# Design review: a nanobody against a Burkholderiaceae oxidoreductase

Target sequence: MSDSSQKALLFAAGIGITPLLAMAQELAFNQRPFDLHYFARSTEFAAFQDRLSNMEHSGNVHYHYGLTPEATERAVGYAVEAVPSNTHAYCCGPTAFMDVVVAHARQWIYPGNIHLEYF

Starting nanobody sequence: QVQLVESGGGLVQAGGSLRLSCAASGFTFSNYIMAWYRQAPGKEREWVAAIKSNGDRTRYADSVKGRFTISRDNAKNTVYLQMNSLKPEDTAVYYCNVNLLKTRSSSEDYWGQGTQVTVSA

Predicted structure:
């Protein structure tokens, strides 16, 4: 985990939410700020709804359902632009999703602060 | 091979101005955030400023906000640091920096040789 004073930026798609949910729960327990962006089809979201809603007191959770690839790319871009360049970003999802996140993040966030999680 | 070459340092009186340049080669310059750091004698290297790959966003350390301006020219593969209202506390070696992805899970910092800025009282 990164510097405790920095807000963490988390990008999860599909079943990639599982490792990032654990990370977000740890951040919430330690009262560290985070932005979590979860991209999913609606049926996948139902399995984690209680855990995610419980964390909304500790961090910002942003739900993105059924977005086109273009809308996904825009949402990722806006999220990256909203944080300081020394932010630590964590990403887990299908390869195409992670490629989009890395391509946008490296334009502003230091690449050494971009962390890919694999499932 | 990645190269970063800083220039434009020198001796200047307090209140004066300098413009630093960093010429970059060996990577796709327009794909990456660029940064300036500085290191005063006996101190750790500290971050000064950063600029987004397309140049439209910048960030500054609190100690230089309002006095320093980072910019880039992607056609010339060059990043600049305009330093105004210089103080003796700004005396340091200034380094251009890029952090490049080597794999999807690893990266490496590259630094120039540095350029000395000395601000006399």

The target was a vanillate O-demethylase oxidoreductase from Burkholderiaceae, in family 1 of the flavodoxin reductases (ferredoxin-NADPH reductases), and the sequence may cover just one domain. The binder was a 121-residue nanobody, numbered sequentially rather than by an antibody scheme. All structures and binding outcomes here were predicted by computation, and none was measured.

The site centred on target Arg106, Gln107 and Trp108, at the end of a helix, and on the following loop through Pro111 and Gly112. The starting nanobody's CDR1 lay against Arg106, Trp108 and Pro111. Its CDR2 met Gln107 and Trp108 and extended to target Glu81 and Pro84, while CDR3 covered the Pro111 loop and reached target Asp99 and Leu116. A script chose the mutations, each made on the current lead and compared with it.

## CDR2 around target Glu81, Gln107 and Trp108

Round 1 made Arg57Lys, and the design ranked higher. Like the arginine, the lysine hydrogen-bonded to the backbone of target Glu81 and lay against target Trp108, so the same contacts came from a slimmer positive side chain. Nearby, binder Arg59 lost its contact with target Pro84. These details did not explain the gain. Lys57 was carried forward.

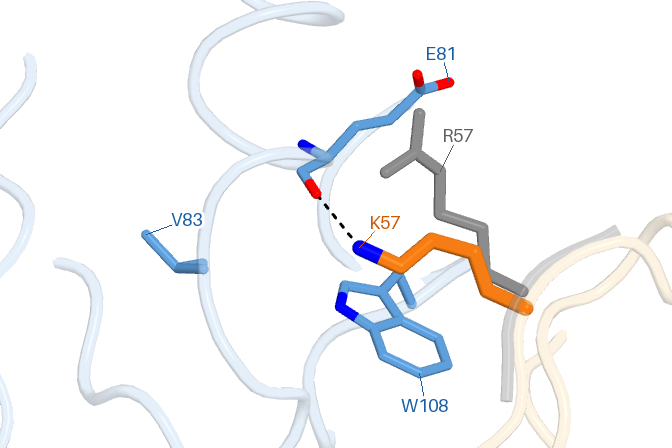
Arg57Lys, with the old side chain in gray, the new one in orange, and target Glu81, Val83 and Trp108 in blue. Each close-up shows one of several predicted models, with close polar atoms joined by dashes; the text follows the consensus of the predictions, so the two can differ.

Ser53Asn, in round 2, was predicted to bind far worse. The serine had sat against target Gln107, held by a backbone-to-backbone hydrogen bond and a further hydrogen bond to that residue. With asparagine, the nanobody could not be placed with confidence. Paired backbones leave little room, so the larger side chain may have crowded the contact. Ser53 stayed.

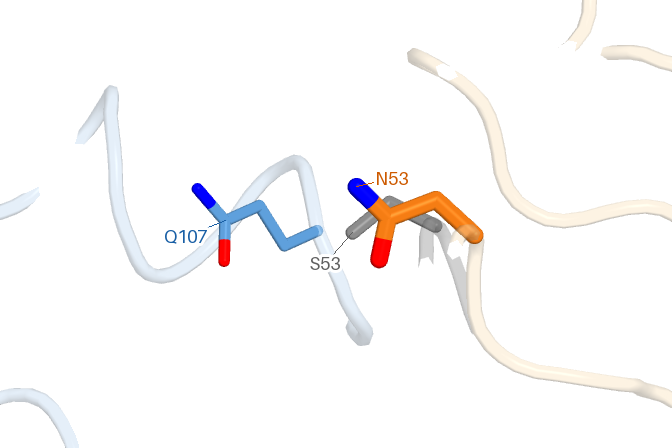
Ser53Asn beside target Gln107.

Round 3 tried Ser53Glu, which also ranked far lower and was dropped. No reliable model of the complex emerged to show what replaced the serine's bonds to target Gln107. Since both a neutral amide and an acid fared badly, added size seemed a likelier common cause than charge.

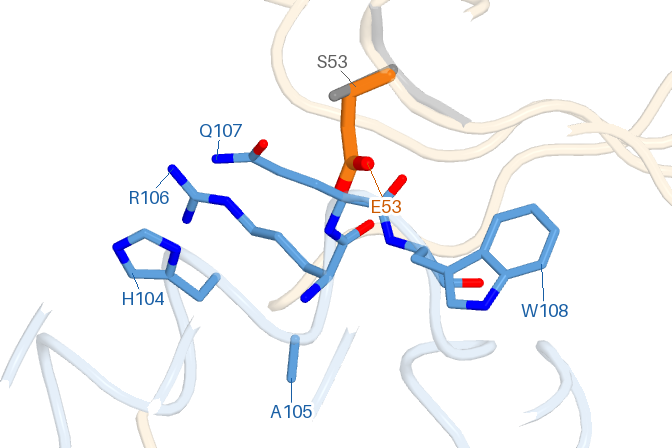
Ser53Glu laid onto the earlier pose, with target residues His104 through Trp108.

With Arg59Val, round 4 ranked lower. In the current lead, the arginine hydrogen-bonded to target Ser85 and rested on target Asn86, whereas the valine variant's position was uncertain. A short hydrocarbon side chain cannot donate that bond and probably could not reach the loop as well. Arg59 was retained.

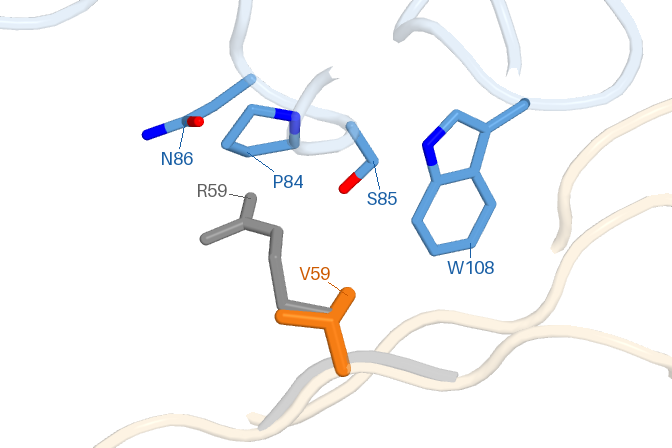
Arg59Val overlaid on the earlier pose, near target Pro84, Ser85, Asn86 and Trp108.

Lys52Tyr followed in round 5, and predicted binding was far worse. The lysine had formed a salt bridge with target Glu81 while lying against target Trp108, a good use of a charged tip on a hydrocarbon stem. The variant had no dependable binding geometry. Tyrosine removed the charge and added a rigid ring, either of which could have hurt. The lead kept Lys52.

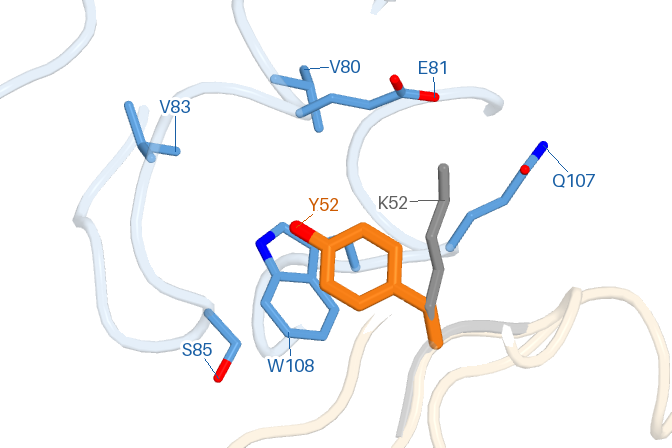
Lys52Tyr laid onto the earlier pose, among target residues including Glu81, Gln107 and Trp108.

## CDR3 at the target's Pro111 loop

Round 6 introduced Asn99Met in the binder and ranked far lower. The asparagine had touched target Tyr110 and Pro111 and hydrogen-bonded to the backbone of target Gly112. With methionine, the prediction did not settle on a credible complex. Exposed loop backbone benefits from a polar partner, so losing the amide was a plausible cause. The mutation was discarded.

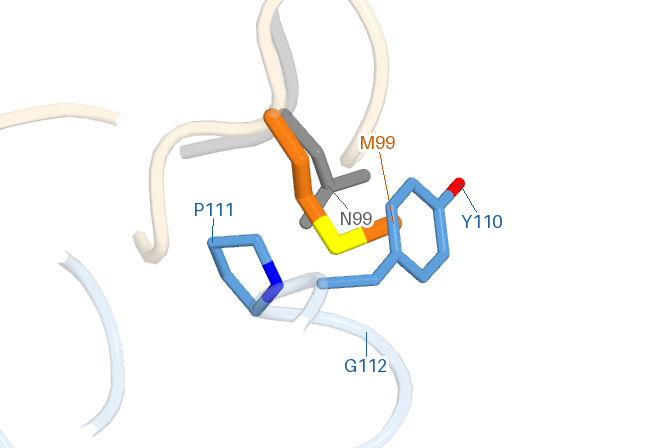
Asn99Met overlaid on the earlier pose, with target Tyr110, Pro111 and Gly112.

## CDR1 along target Arg106 to Pro111

Ile33Asn, in round 7, was predicted to bind much worse and was not kept. The isoleucine had covered part of target Trp108 while its backbone hydrogen-bonded to that of target Arg106. The variant could not be positioned reliably, but a polar amide was presumably a poor substitute for hydrocarbon against the tryptophan ring.

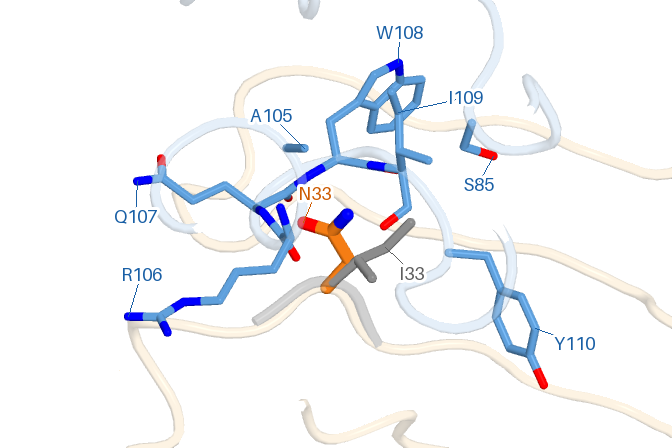
Ile33Asn laid onto the earlier pose, with target Ser85 and Ala105 through Tyr110.

Round 8 made Ile33Thr, and this too ranked far lower. Again there was no trustworthy model of the new contacts. Threonine keeps isoleucine's branching next to the backbone but is smaller and more polar, which suggested that branching alone was not enough and that target Trp108 needed more nonpolar surface. The lead was unchanged.

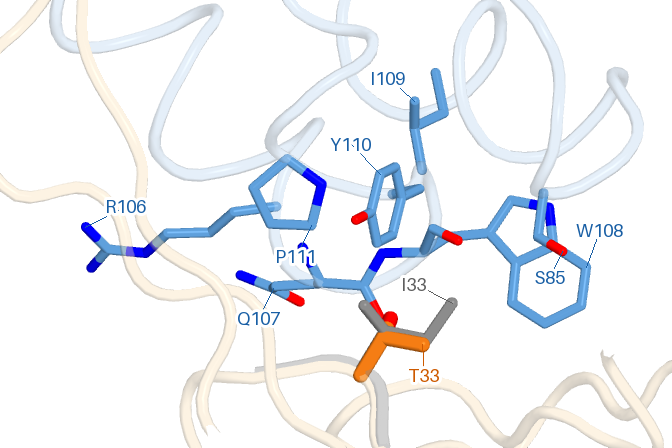
Ile33Thr overlaid on the earlier pose, with target Ser85 and Arg106 through Pro111.

In round 9, Tyr32Phe ranked far below the current lead and was set aside. The tyrosine had rested against target Arg106 and Pro111, and removing only its hydroxyl left the binding mode unresolved. Polarity may have mattered here, but the tyrosine had shown no hydrogen bond to the target, and the contacts did not account for so large a loss.

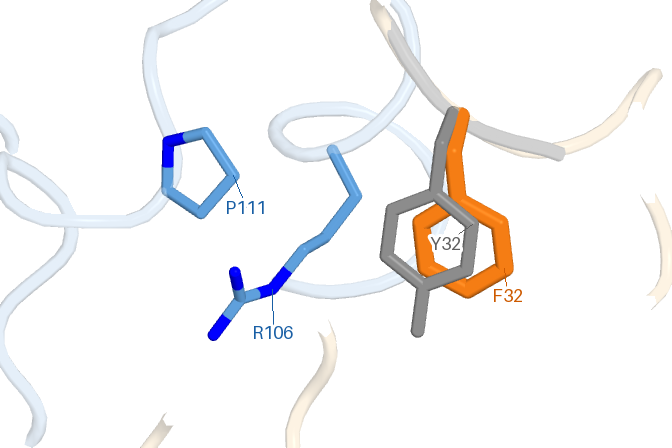
Tyr32Phe next to target Arg106 and Pro111.

Tyr32Arg, in round 10, gave far worse predicted binding. It removed the ring that had touched target Arg106 and Pro111, and no convincing complex was found. Repulsion between the new arginine and Arg106 was a reasonable inference, though it could not also explain the phenylalanine result. The mutation was dropped.

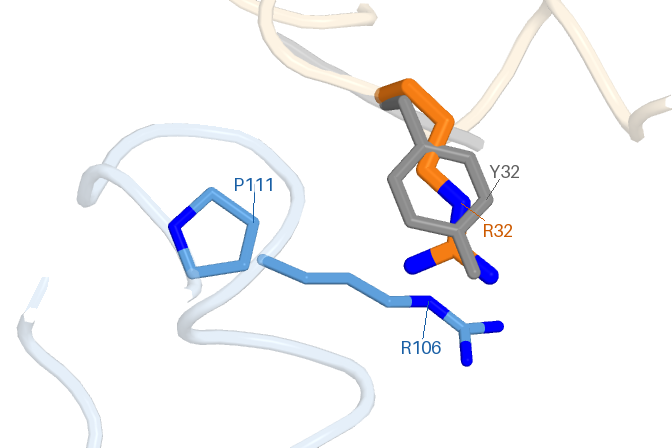
Tyr32Arg laid onto the earlier pose, beside target Arg106 and Pro111.

Round 11 made Tyr32Asp, which ranked higher. The ring's packing against target Arg106 and Pro111 gave way to a salt bridge with Arg106. CDR2 gained contacts too: binder Lys52 now touched target Gln107, and binder Arg59 reached target Pro84 and Trp108. Together, the variants suggested that position 32 favored a partner for the target's arginine, with a carboxylate best, a hydroxyl-bearing ring workable, and a plain ring or positive charge poor. Asp32 joined Lys57 in the current lead.

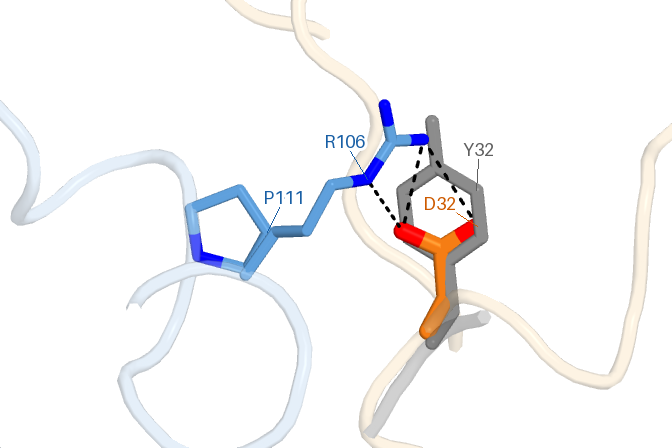
Tyr32Asp next to target Arg106 and Pro111.

Ile33Met, in round 12, was predicted to bind better. Methionine preserved the backbone hydrogen bond to target Arg106 and the contact with Trp108, and added packing against target Gln107, Tyr110 and Pro111. Its longer, unbranched, nonpolar side chain probably followed the surface between helix and loop more closely than isoleucine or the short polar residues could. Met33 was carried forward.

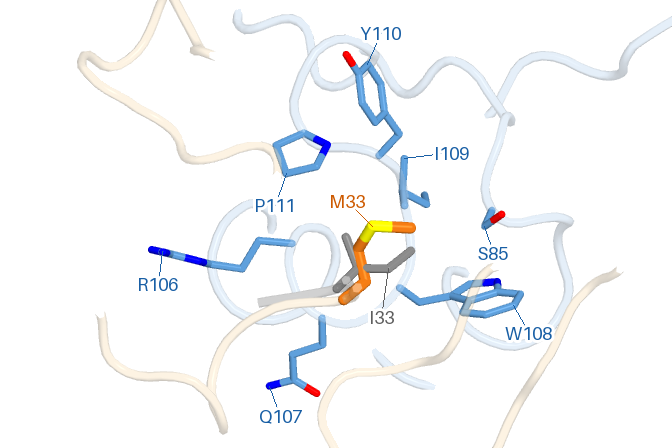
Ile33Met with target Ser85 and Arg106 through Pro111.

## CDR2 along target Glu81 to Asn86

Round 13 tried Arg59Trp, and the design ranked far lower. By then the arginine lay against target Pro84, Asn86 and Trp108 and hydrogen-bonded to target Ser85. The tryptophan variant could not be docked with any certainty. Taken with valine, this suggested that the loop suited a long, flexible side chain with a polar tip, which neither small nor large hydrophobic residues replaced. Arg59 remained.

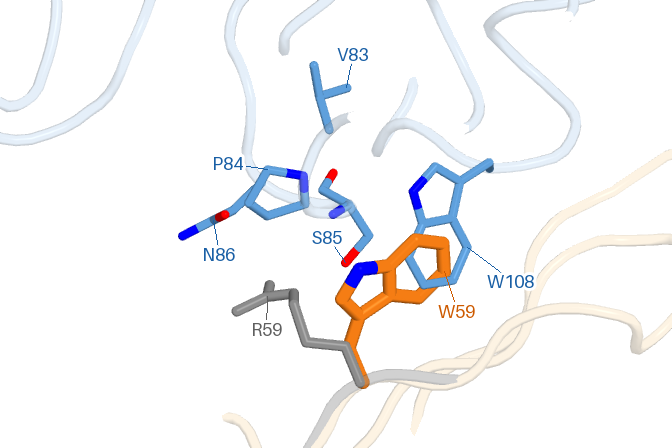
Arg59Trp overlaid on the earlier pose, with target Val83 through Asn86 and Trp108.

With Lys52Thr in round 14, predicted binding was far worse. The lysine had paired with target Glu81 and touched target Gln107 and Trp108, while the variant's placement was unreliable. A small replacement had now fared as badly as the bulky tyrosine, pointing to the lost charge as a likely shared cause. Lys52 was kept.

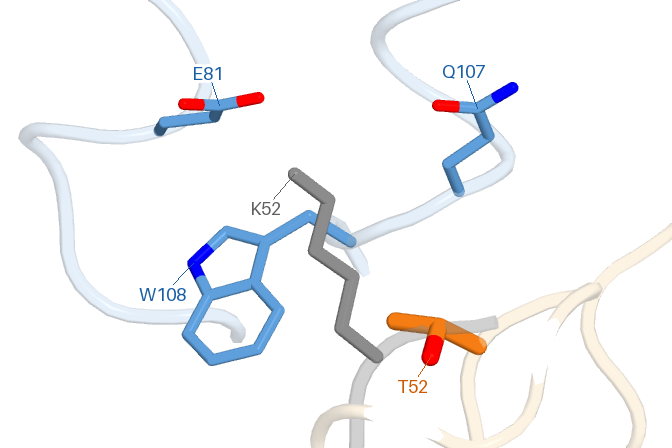
Lys52Thr near target Glu81, Gln107 and Trp108.

## CDR1 and CDR2 around target Trp108

Met33Arg ranked lower in round 15. The arginine hydrogen-bonded to target Ser85 and the backbone of target Trp108, and lay along Trp108, Ile109 and Tyr110. It gave up methionine's backbone bond to target Arg106 and its contacts with Gln107 and Pro111. Elsewhere, binder Leu101 and Ser107 gained contacts with target Arg106 and Pro111 respectively, but binder Arg59 lost its hold on Ser85 and Asn86. The new arginine may have competed with Arg59 for that loop, and its gains apparently did not cover the losses. Met33 stayed.

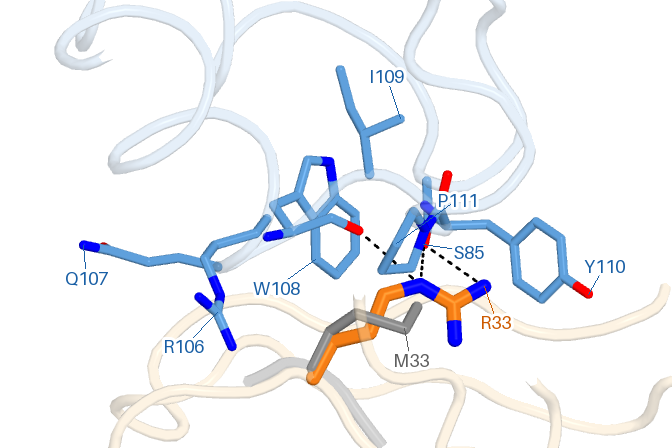
Met33Arg with target Ser85 and Arg106 through Pro111.

Round 16 introduced Lys52Ser, which was predicted to bind worse and was not adopted. The serine still touched target Trp108, but the salt bridge to Glu81 and the contact with Gln107 were gone, again consistent with a role for the charge. The contacts did not reveal why serine cost less than threonine.

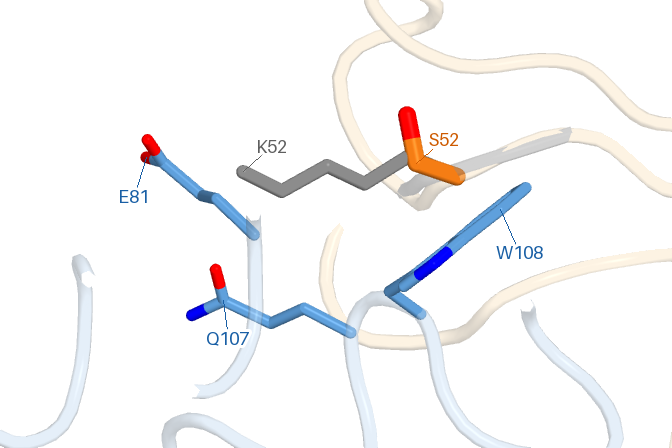
Lys52Ser near target Glu81, Gln107 and Trp108.

In round 17, Met33Tyr ranked far lower. The ring lay against target Ser85, Trp108 and Tyr110, without the backbone bond to Arg106 or the packing against Gln107 and Pro111. Arginine had shown the same losses, suggesting that large, polar-tipped side chains turned toward Ser85 at the expense of the backbone pairing. The lead retained methionine.

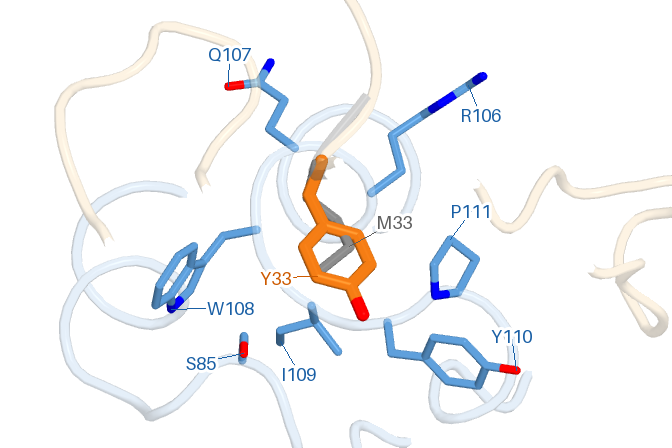
Met33Tyr with target Ser85 and Arg106 through Pro111.

## CDR3 near target Asp99 and Gly112

Arg104Ser, in round 18, ranked about level with the current lead. The arginine's salt bridge to target Asp99 and contact with target Leu116 were exchanged for a hydrogen bond and packing with target Tyr118. Either the new contacts compensated, or this salt bridge had contributed little, as is common for ion pairs exposed to water. With no clear gain, Arg104 stayed.

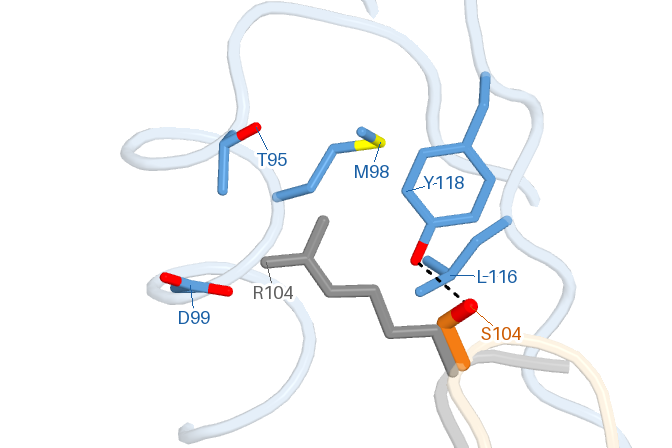
Arg104Ser with target Thr95, Met98, Asp99, Leu116 and Tyr118.

Round 19 made Ser107Leu in the binder, and predicted binding was far worse. The serine had only grazed target Pro111 and Gly112, yet the leucine variant had no well-defined place on the target. Such light contact did not explain the drop, though leucine might have crowded the loop or altered the shape of CDR3. The mutation was discarded.

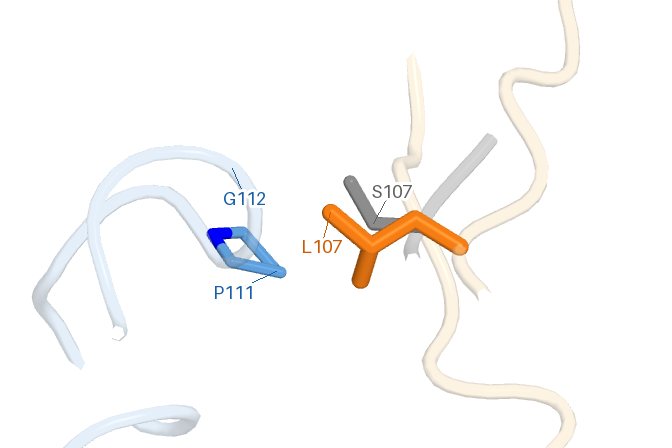
Ser107Leu beside target Pro111 and Gly112.

## The interface as a whole

The best design was the lead from round 12, carrying Tyr32Asp, Ile33Met and Arg57Lys. It ranked far higher than the starting nanobody, and its interface was predicted with confidence.

Final nanobody sequence: QVQLVESGGGLVQAGGSLRLSCAASGFTFSNDMMAWYRQAPGKEREWVAAIKSNGDKTRYADSVKGRFTISRDNAKNTVYLQMNSLKPEDTAVYYCNVNLLKTRSSSEDYWGQGTQVTVSA

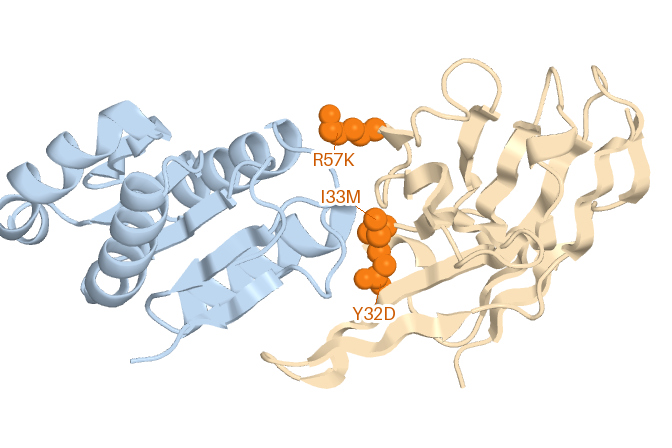
The final complex, with the target in pale blue, the binder in pale orange, and the side chains that differ from the start as orange spheres.

The predictions favored a binder that surrounded target Trp108, paired its backbone with those of target Arg106 and Gln107, and matched the nearby charges. In CDR1, that meant an aspartate at position 32 facing Arg106 and a flexible nonpolar side chain at 33, where methionine was the best tried. In CDR2, it meant lysine at 52 for target Glu81, a small serine at 53 against Gln107, lysine over arginine at 57, and arginine at 59 for the target's Ser85 loop.

In CDR3, the predictions favored keeping binder Asn99, which in the final model hydrogen-bonded to target Tyr110 and the Gly112 backbone. Binder Leu101 and Asp109 also met that loop but were never varied, and position 104 accepted serine about as well as arginine.

The changes to avoid, on these predictions, were phenylalanine or a positive charge at binder position 32, short polar or large polar-tipped residues at 33, loss of the charge at 52, larger side chains at 53, and hydrophobic replacements at 59, 99 and 107.